The target is a putative helicase: MEKSTMKINTKTKRIKDLEAYVDCNGLYRIIDGDAFAKLNALGYFDAPASTKYHLAYEGGLYEHSRNVADALMKFTTDNALCWQRNQSPYIVGFFHDLCKADQYKFNRDLNCWEFNDKTLYKGHGDKSLMLLSSILTLTDEEALCIRWHMGAFDEKENWNLYSSAIHKYPNVLWTHQADMYATHVMEVKK

The starting design is a 66-residue minibinder: MPLSIEEAFETGDKEKIIAAYKRALEFDPGLPDNLTPQQRRIRGAARAFKALYRREIARLEKELAQ

Structure prediction before any mutation:
């Protein structure tokens, strides 16, 4: 685990950190140079995870996304989870929250991040899936893990589809568990 | 109601956040009475994140009472 007391506090270090994951885990044919360029242009390496409470600083989105990927790898090992391809926990974890890449804007006068209400696409899981599909080729399992990562916070009329997705691809539920574990266990200040 | 819930999380609207967690607790993945080992692990994972939901609700309710 790369949980040191040091944060990845520059954009260059965040990019290099993802490059190291790609190199060490055989992801280079999935997450290539074009993918890095598109992620960078989208704001993936700059965005916070929120405006005020949770990792509300430059690079917070990346930090949260890495924590979810690490949690999914831990759950995969601890629970012997089967994925359609070995790379899926990294793809799902790193990119499940891609919708946030352009969801915030930095206010230089107040030196803070604010919600960006001018985006052309709205949503969370469906927006993240749409954005990522233009960057990477995904399996059906990966797409559904990303689409449903908010779990039951999605609209109630969609809950039957969410349940069906869980039954077909159990890792859909494990993705939500990893997101909750990252948010409420790994990222909690004591 | 995706946008207003996201704005509630962003603005710290505790009453809306509590309501969202309480609604999410109502979700049942529809597991059968006779569970496979994989389904048993799914039940365990769901119980685990619902425990986190309840903890967060309790924290926010205490803050509102002050």

The site is largely helical. Target Ala152, Phe153, Trp159, Tyr162 and Ile166 form a hydrophobic patch facing the binder's second helix and the loop after it. The third helix runs along the target from Pro170 to His184, and the first reaches target Thr51, Tyr104 and His124.

Nothing here was measured; all structures and effects on binding are computed. Each candidate is made from and compared with the parent sequence, the best design so far.

## Candidate 1

What does Phe27Gly do in the binder's loop?

Prediction: Binding is predicted to be far weaker. Phe27 nestles among target Ala152, Trp159, Tyr162, Ser163 and Ile166. With glycine, no reliable binding arrangement emerges, which suggests that the ring anchors the binder in this patch.

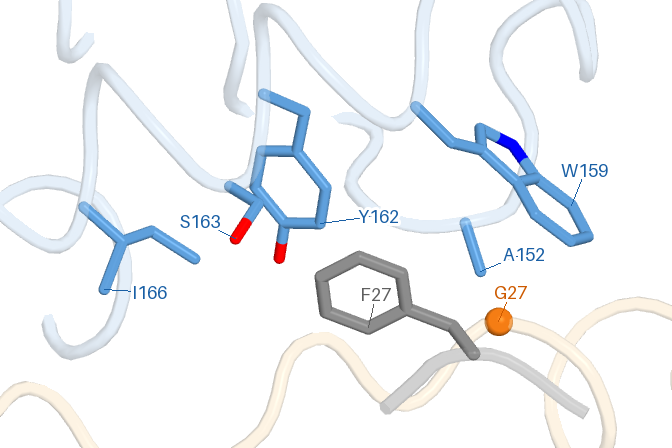
Phe27Gly, with the old side chain in gray, the new residue in orange, and target Ala152, Trp159, Tyr162, Ser163 and Ile166 in blue. Dashes in these pictures mark polar contacts in a single prediction; some don't hold up in repeat predictions, and the text doesn't count them.

## Candidate 2

How does Arg23Tyr/Phe27Met, in helix 2 and the loop, compare?

Prediction: The pair is disfavored by the calculation. Tyr23 keeps arginine's hydrogen bond to the target Asp154 backbone and adds packing against target Phe153 and Trp159, but Met27 loses target Ser163 and Ile166, and the binder shifts. Poorer filling of the patch is plausible, though neither substitution is isolated.

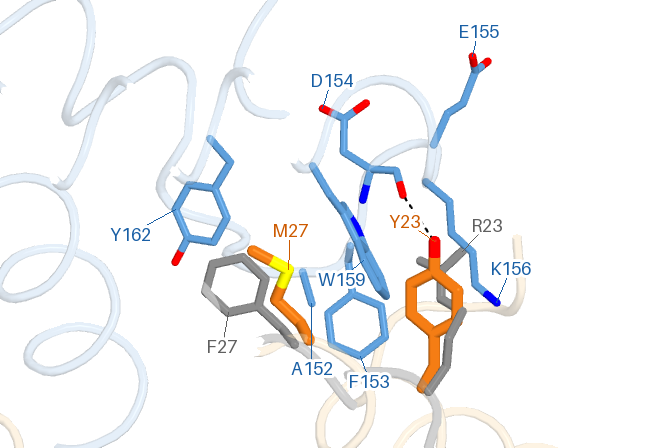
Arg23Tyr/Phe27Met beside target Phe153, Asp154, Lys156, Trp159 and Tyr162.

## Candidate 3

What follows from Tyr53Ile/Glu56Met in helix 3?

Prediction: Predicted binding is essentially unchanged. Ile53 keeps target Met180 but gives up tyrosine's contact with target Phe153 and hydrogen bond to target His176. Met56 rests against target His184, as glutamate does. The lost interactions appear dispensable in this pairing, which is not retained.

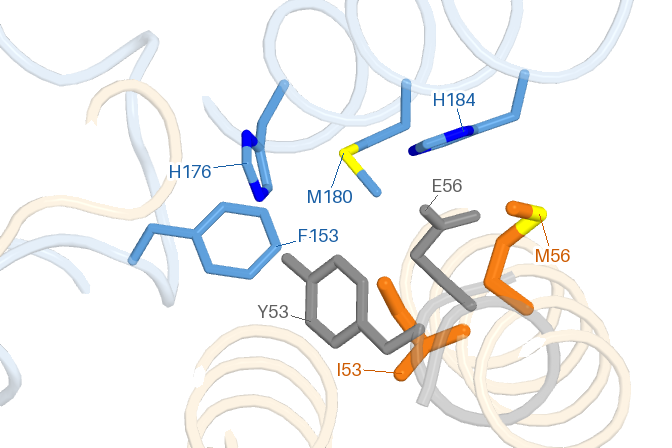
Tyr53Ile/Glu56Met with target Phe153, His176, Met180 and His184.

## Candidate 4

How does Ala24Glu/Leu52Met, in helices 2 and 3, fare?

Prediction: It is inferior by the score. Glu24 trades alanine's packing against target Ala152 and Phe153 for a hydrogen bond to target His176. Position 52 moves from target Met180 to His184 as the binder repositions. A longer, charged side chain may fit poorly at 24, but either substitution could be responsible.

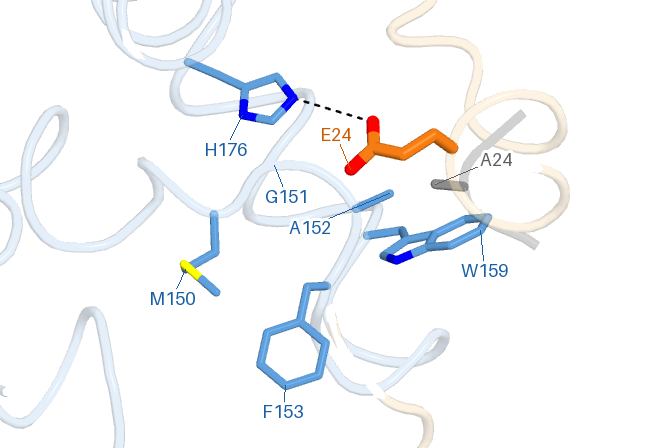
Ala24Glu near target Ala152, Phe153 and His176.

## Candidate 5

What is the effect of Glu10Ile/Glu56Leu, in helices 1 and 3?

Prediction: Predicted binding is greatly reduced. Ile10 cannot form glutamate's hydrogen bonds to target Thr51 and Tyr104 and only grazes them. Leu56 still meets target His184, while binder Phe49 loses target His176 and Met180. This pair alone cannot show which loss matters.

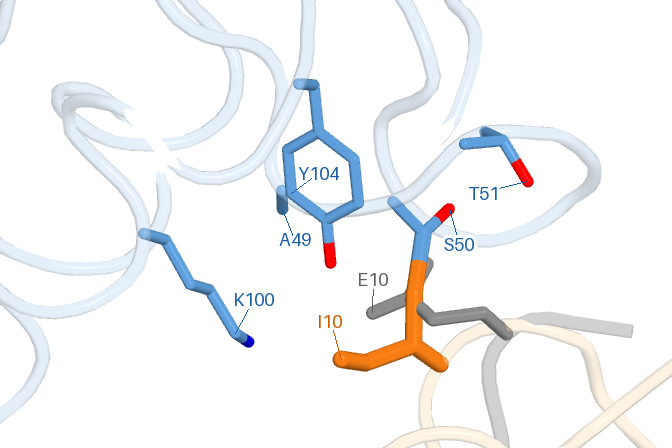
Glu10Ile near target Ser50, Thr51 and Tyr104, with the old binder superimposed on the new pose.

## Candidate 6

What happens with Phe27Asp?

Prediction: It is strongly disfavored by the calculation, and the binder can no longer be placed with confidence. Aspartate is short, charged and costly to remove from water, so it probably cannot stand in for a ring beside target Trp159, Tyr162 and Ile166.

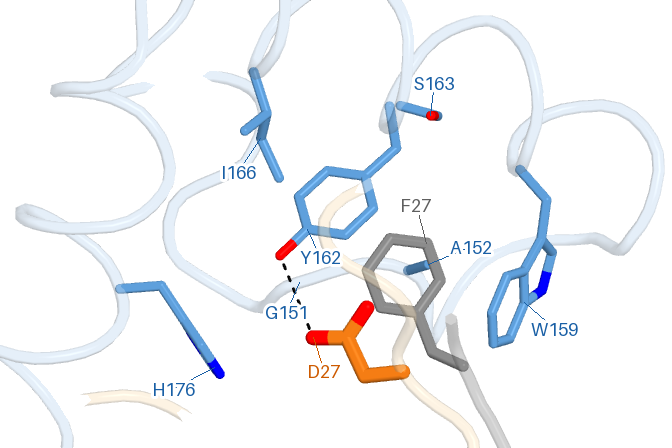
Phe27Asp among target Ala152, Trp159, Tyr162 and Ile166.

## Candidate 7

Where does Leu31Phe/Ala45Glu, in the loop and helix 3, stand?

Prediction: It is about level with the parent sequence by the score and is not kept. Phe31 packs against target His167, which leucine only brushes. Glu45 retains alanine's contact with target Trp174 but loses target Leu173. These effects may be small or may cancel.

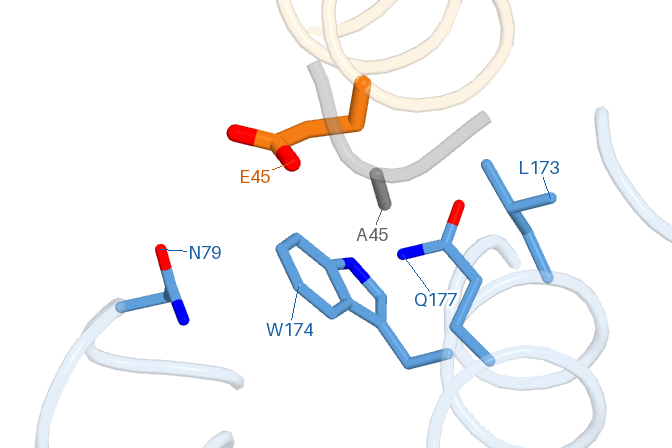
Ala45Glu beside target Asn79, Leu173, Trp174 and Gln177.

## Candidate 8

What should Phe27Thr/Arg55Ser do?

Prediction: The pair is predicted to impair binding severely, leaving no dependable model of the complex. It removes both the loop's ring and the helix 3 arginine that hydrogen-bonds to the target His184 backbone. The single substitutions at 27 make the missing ring the likelier cause.

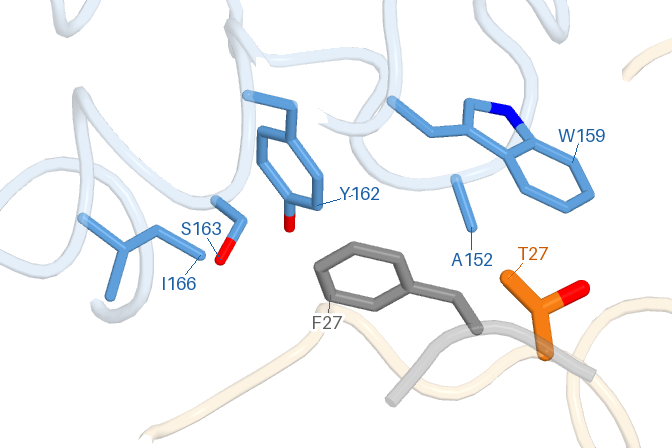
Phe27Thr with target Ala152, Trp159, Tyr162 and Ile166.

## Candidate 9

How does Arg41Asp, a charge reversal in helix 3, register?

Prediction: Predicted binding is about the same, and Arg41 stays. Both side chains merely skim target Asn79 and Trp174, so charge here seems to matter little in this parent sequence.

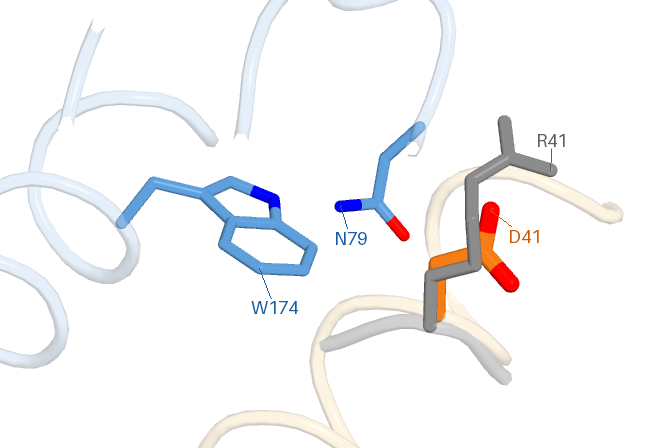
Arg41Asp near target Asn79 and Trp174.

## Candidate 10

What comes of Leu52Tyr in helix 3?

Prediction: This candidate is predicted to bind much more weakly. Tyr52 keeps leucine's contact with target Met180 and gains packing and a hydrogen bond with target His184. However, binder Tyr21 and Arg55 lose their hydrogen bonds to that residue, and binder Tyr53 loses target Met180. The bulky ring apparently displaces its neighbors.

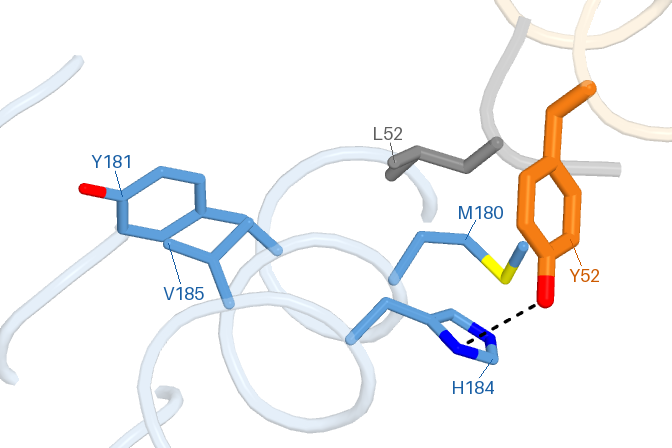
Leu52Tyr beside target Met180, Tyr181, His184 and Val185.

## Candidate 11

What is the effect of Ala48Leu in helix 3?

Prediction: Predicted binding is improved. Alanine touches only target Gln177, whereas leucine also reaches target Trp174, probably burying more of the indole surface. Binder Arg41 also gains hydrogen bonds to the target Ala80 backbone and, through its own backbone, to target Trp174. Leu48 joins the parent sequence.

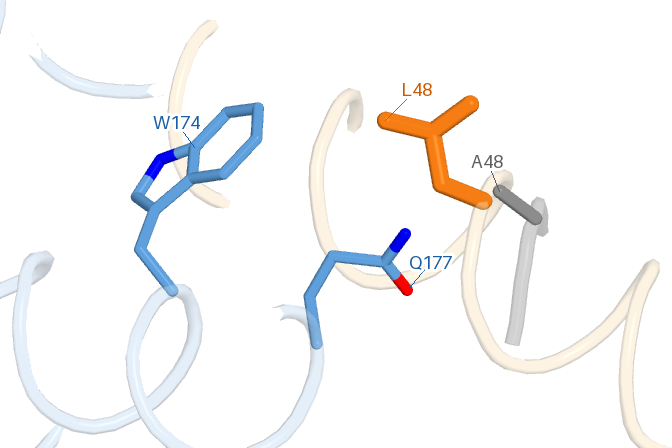
Ala48Leu with target Trp174 and Gln177.

## Candidate 12

How does Leu3Phe/Ala24Leu, near the N-terminus and in helix 2, compare?

Prediction: It is far inferior by the score. Leu3 hardly reaches target Phe153, and Phe3 makes no lasting contact. Leu24 keeps target Ala152 and Phe153, but binder Tyr21 loses that phenylalanine and Arg41 loses its new hydrogen bonds. Crowding at 24 would also fit candidate 4, though neither pair isolates it.

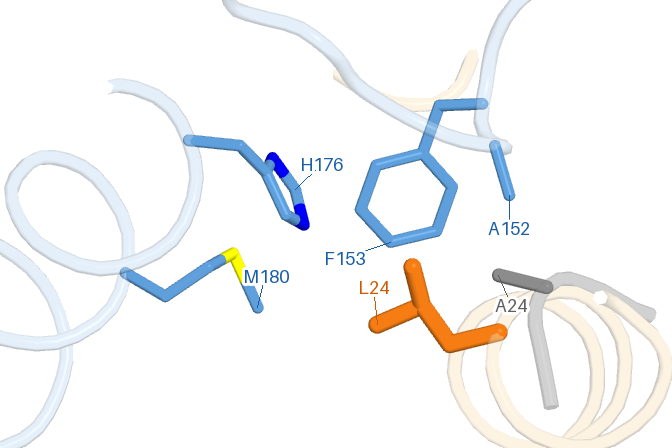
Ala24Leu among target Ala152, Phe153, His176 and Met180.

## Candidate 13

What follows from Phe27Leu/Arg41Leu?

Prediction: Predicted binding is sharply reduced, with no trustworthy placement of the binder. Leucine is hydrophobic but may lack the breadth of Phe27 against target Trp159 and Tyr162. Binder Arg41 now bonds to the target Ala80 backbone, so its removal could contribute too.

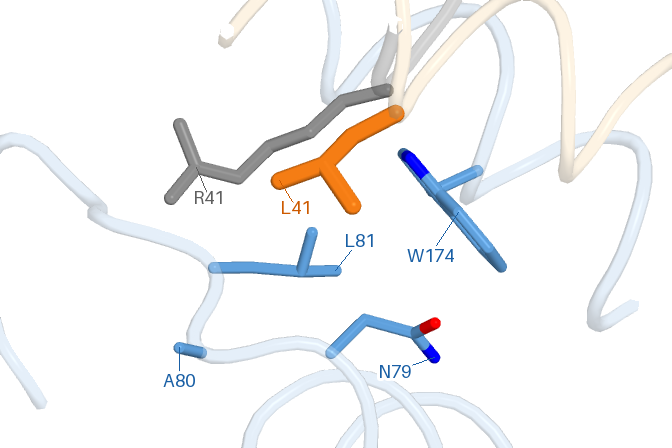
Arg41Leu superimposed on the earlier design's pose, near target Asn79, Ala80, Leu81 and Trp174.

## Candidate 14

What does Phe49Met do in helix 3?

Prediction: It is favored by the calculation and carried forward. Met49 keeps contact with target His176 and a backbone hydrogen bond to target Gln177, but sheds the ring's packing against target Leu173, Gln177 and Met180. Those losses do not explain the gain. A slimmer side chain may let others settle, as binder Tyr21 now reaches target Met180.

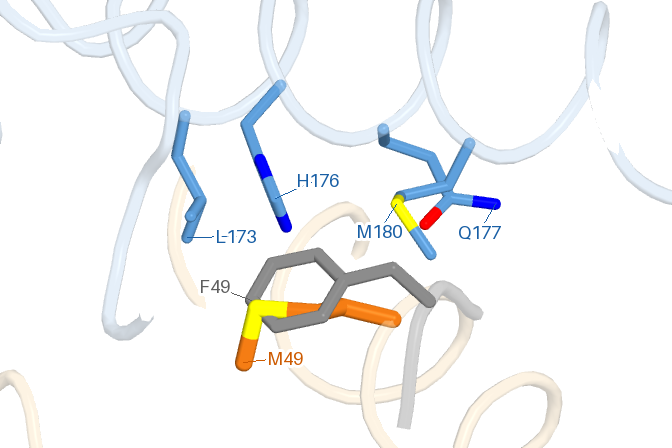
Phe49Met beside target Leu173, His176, Gln177 and Met180.

## Candidate 15

How does Gly44Lys/Met49Ala, in helix 3, fare?

Prediction: The candidate is predicted to bind more tightly and becomes the parent sequence. Glycine scarcely meets target Trp174, while Lys44 lies against it and hydrogen-bonds to target Asn79. Ala49 loses target His176 but keeps the backbone bond to target Gln177. Lysine's nonpolar stem and polar tip seem suited to this edge, and both new residues favor helices, but their contributions cannot be separated.

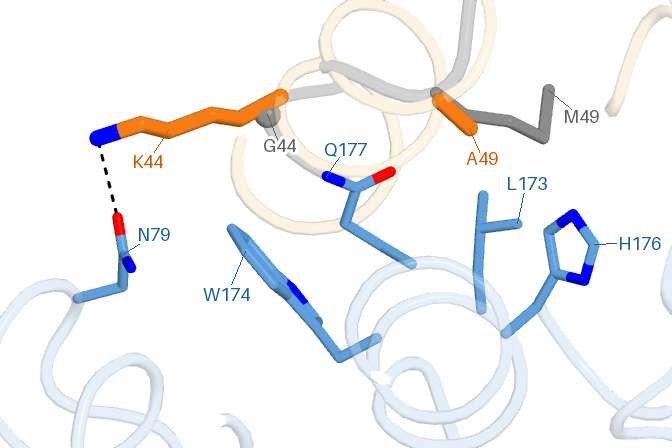
Gly44Lys/Met49Ala with target Asn79, Trp174, His176 and Gln177.

## Candidate 16

What happens with Glu10Ile alone?

Prediction: Predicted binding is practically unchanged, so Glu10 remains. Isoleucine keeps contact with target Phe115 but loses target Ser50 and the hydrogen bonds to target Thr51 and Tyr104. These seem dispensable here, so candidate 5 may reflect Glu56Leu, the combination or the earlier parent sequence.

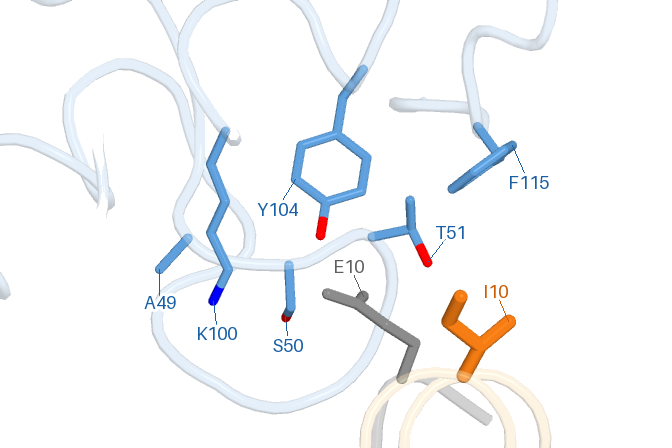
Glu10Ile near target Ser50, Thr51, Tyr104 and Phe115.

## Candidate 17

Where does Arg23Glu, in helix 2, stand?

Prediction: It is neither favored nor disfavored by the calculation and is not adopted. Glu23 still packs against target Lys156 and Trp159, and a salt bridge to that lysine replaces arginine's hydrogen bonds to the target Phe153 and Asp154 backbone. The exchange appears roughly even.

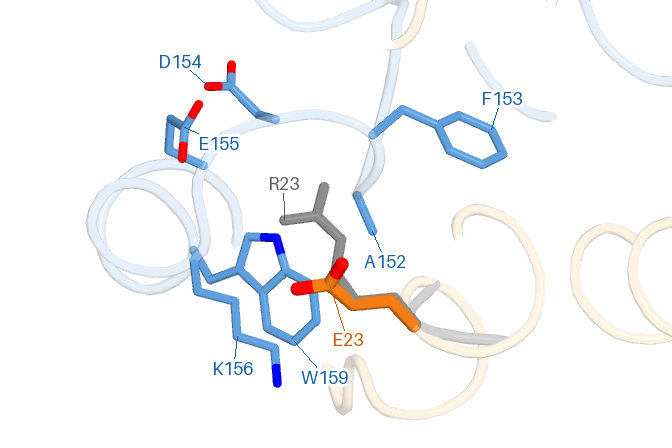
Arg23Glu beside target Phe153, Asp154, Lys156 and Trp159.

## What the target asks of a binder

The best design is candidate 15, which carries Gly44Lys/Ala48Leu/Phe49Ala and is predicted to bind much more tightly than the starting design: MPLSIEEAFETGDKEKIIAAYKRALEFDPGLPDNLTPQQRRIRKAARLAKALYRREIARLEKELAQ

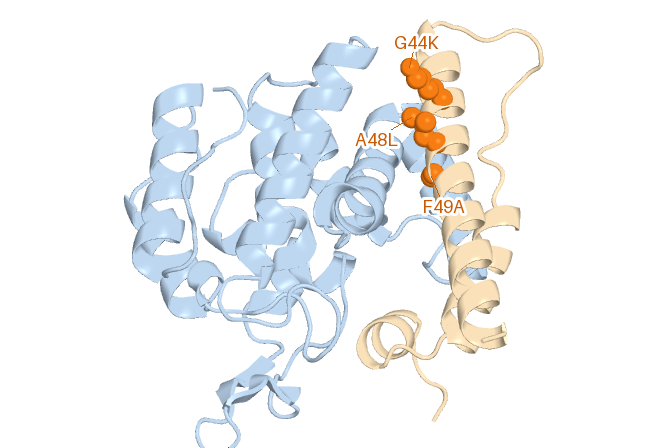
The final complex, with the target in pale blue, the binder in pale orange and the side chains that differ from the start as orange spheres.

Above all, the predictions favor phenylalanine at binder position 27, set among target Ala152, Trp159, Tyr162 and Ile166. Every candidate that replaces it is disfavored. Along helix 3, they favor leucine at 48 against target Trp174 and something slimmer than phenylalanine at 49. The best combination pairs Ala49 with Lys44, which reaches target Asn79 and Trp174.

The predictions also favor keeping Leu52 against target Met180 and, less certainly, a small Ala24 beside target Phe153. Binder positions 10 and 23 tolerate the single substitutions tried, as does 41 before it gains its hydrogen bonds. The changes to avoid are losing the ring at 27, placing tyrosine at 52, pairing Glu10Ile with Glu56Leu and, probably, adding bulk at 24. A new contact is best judged together with the neighboring contacts it displaces.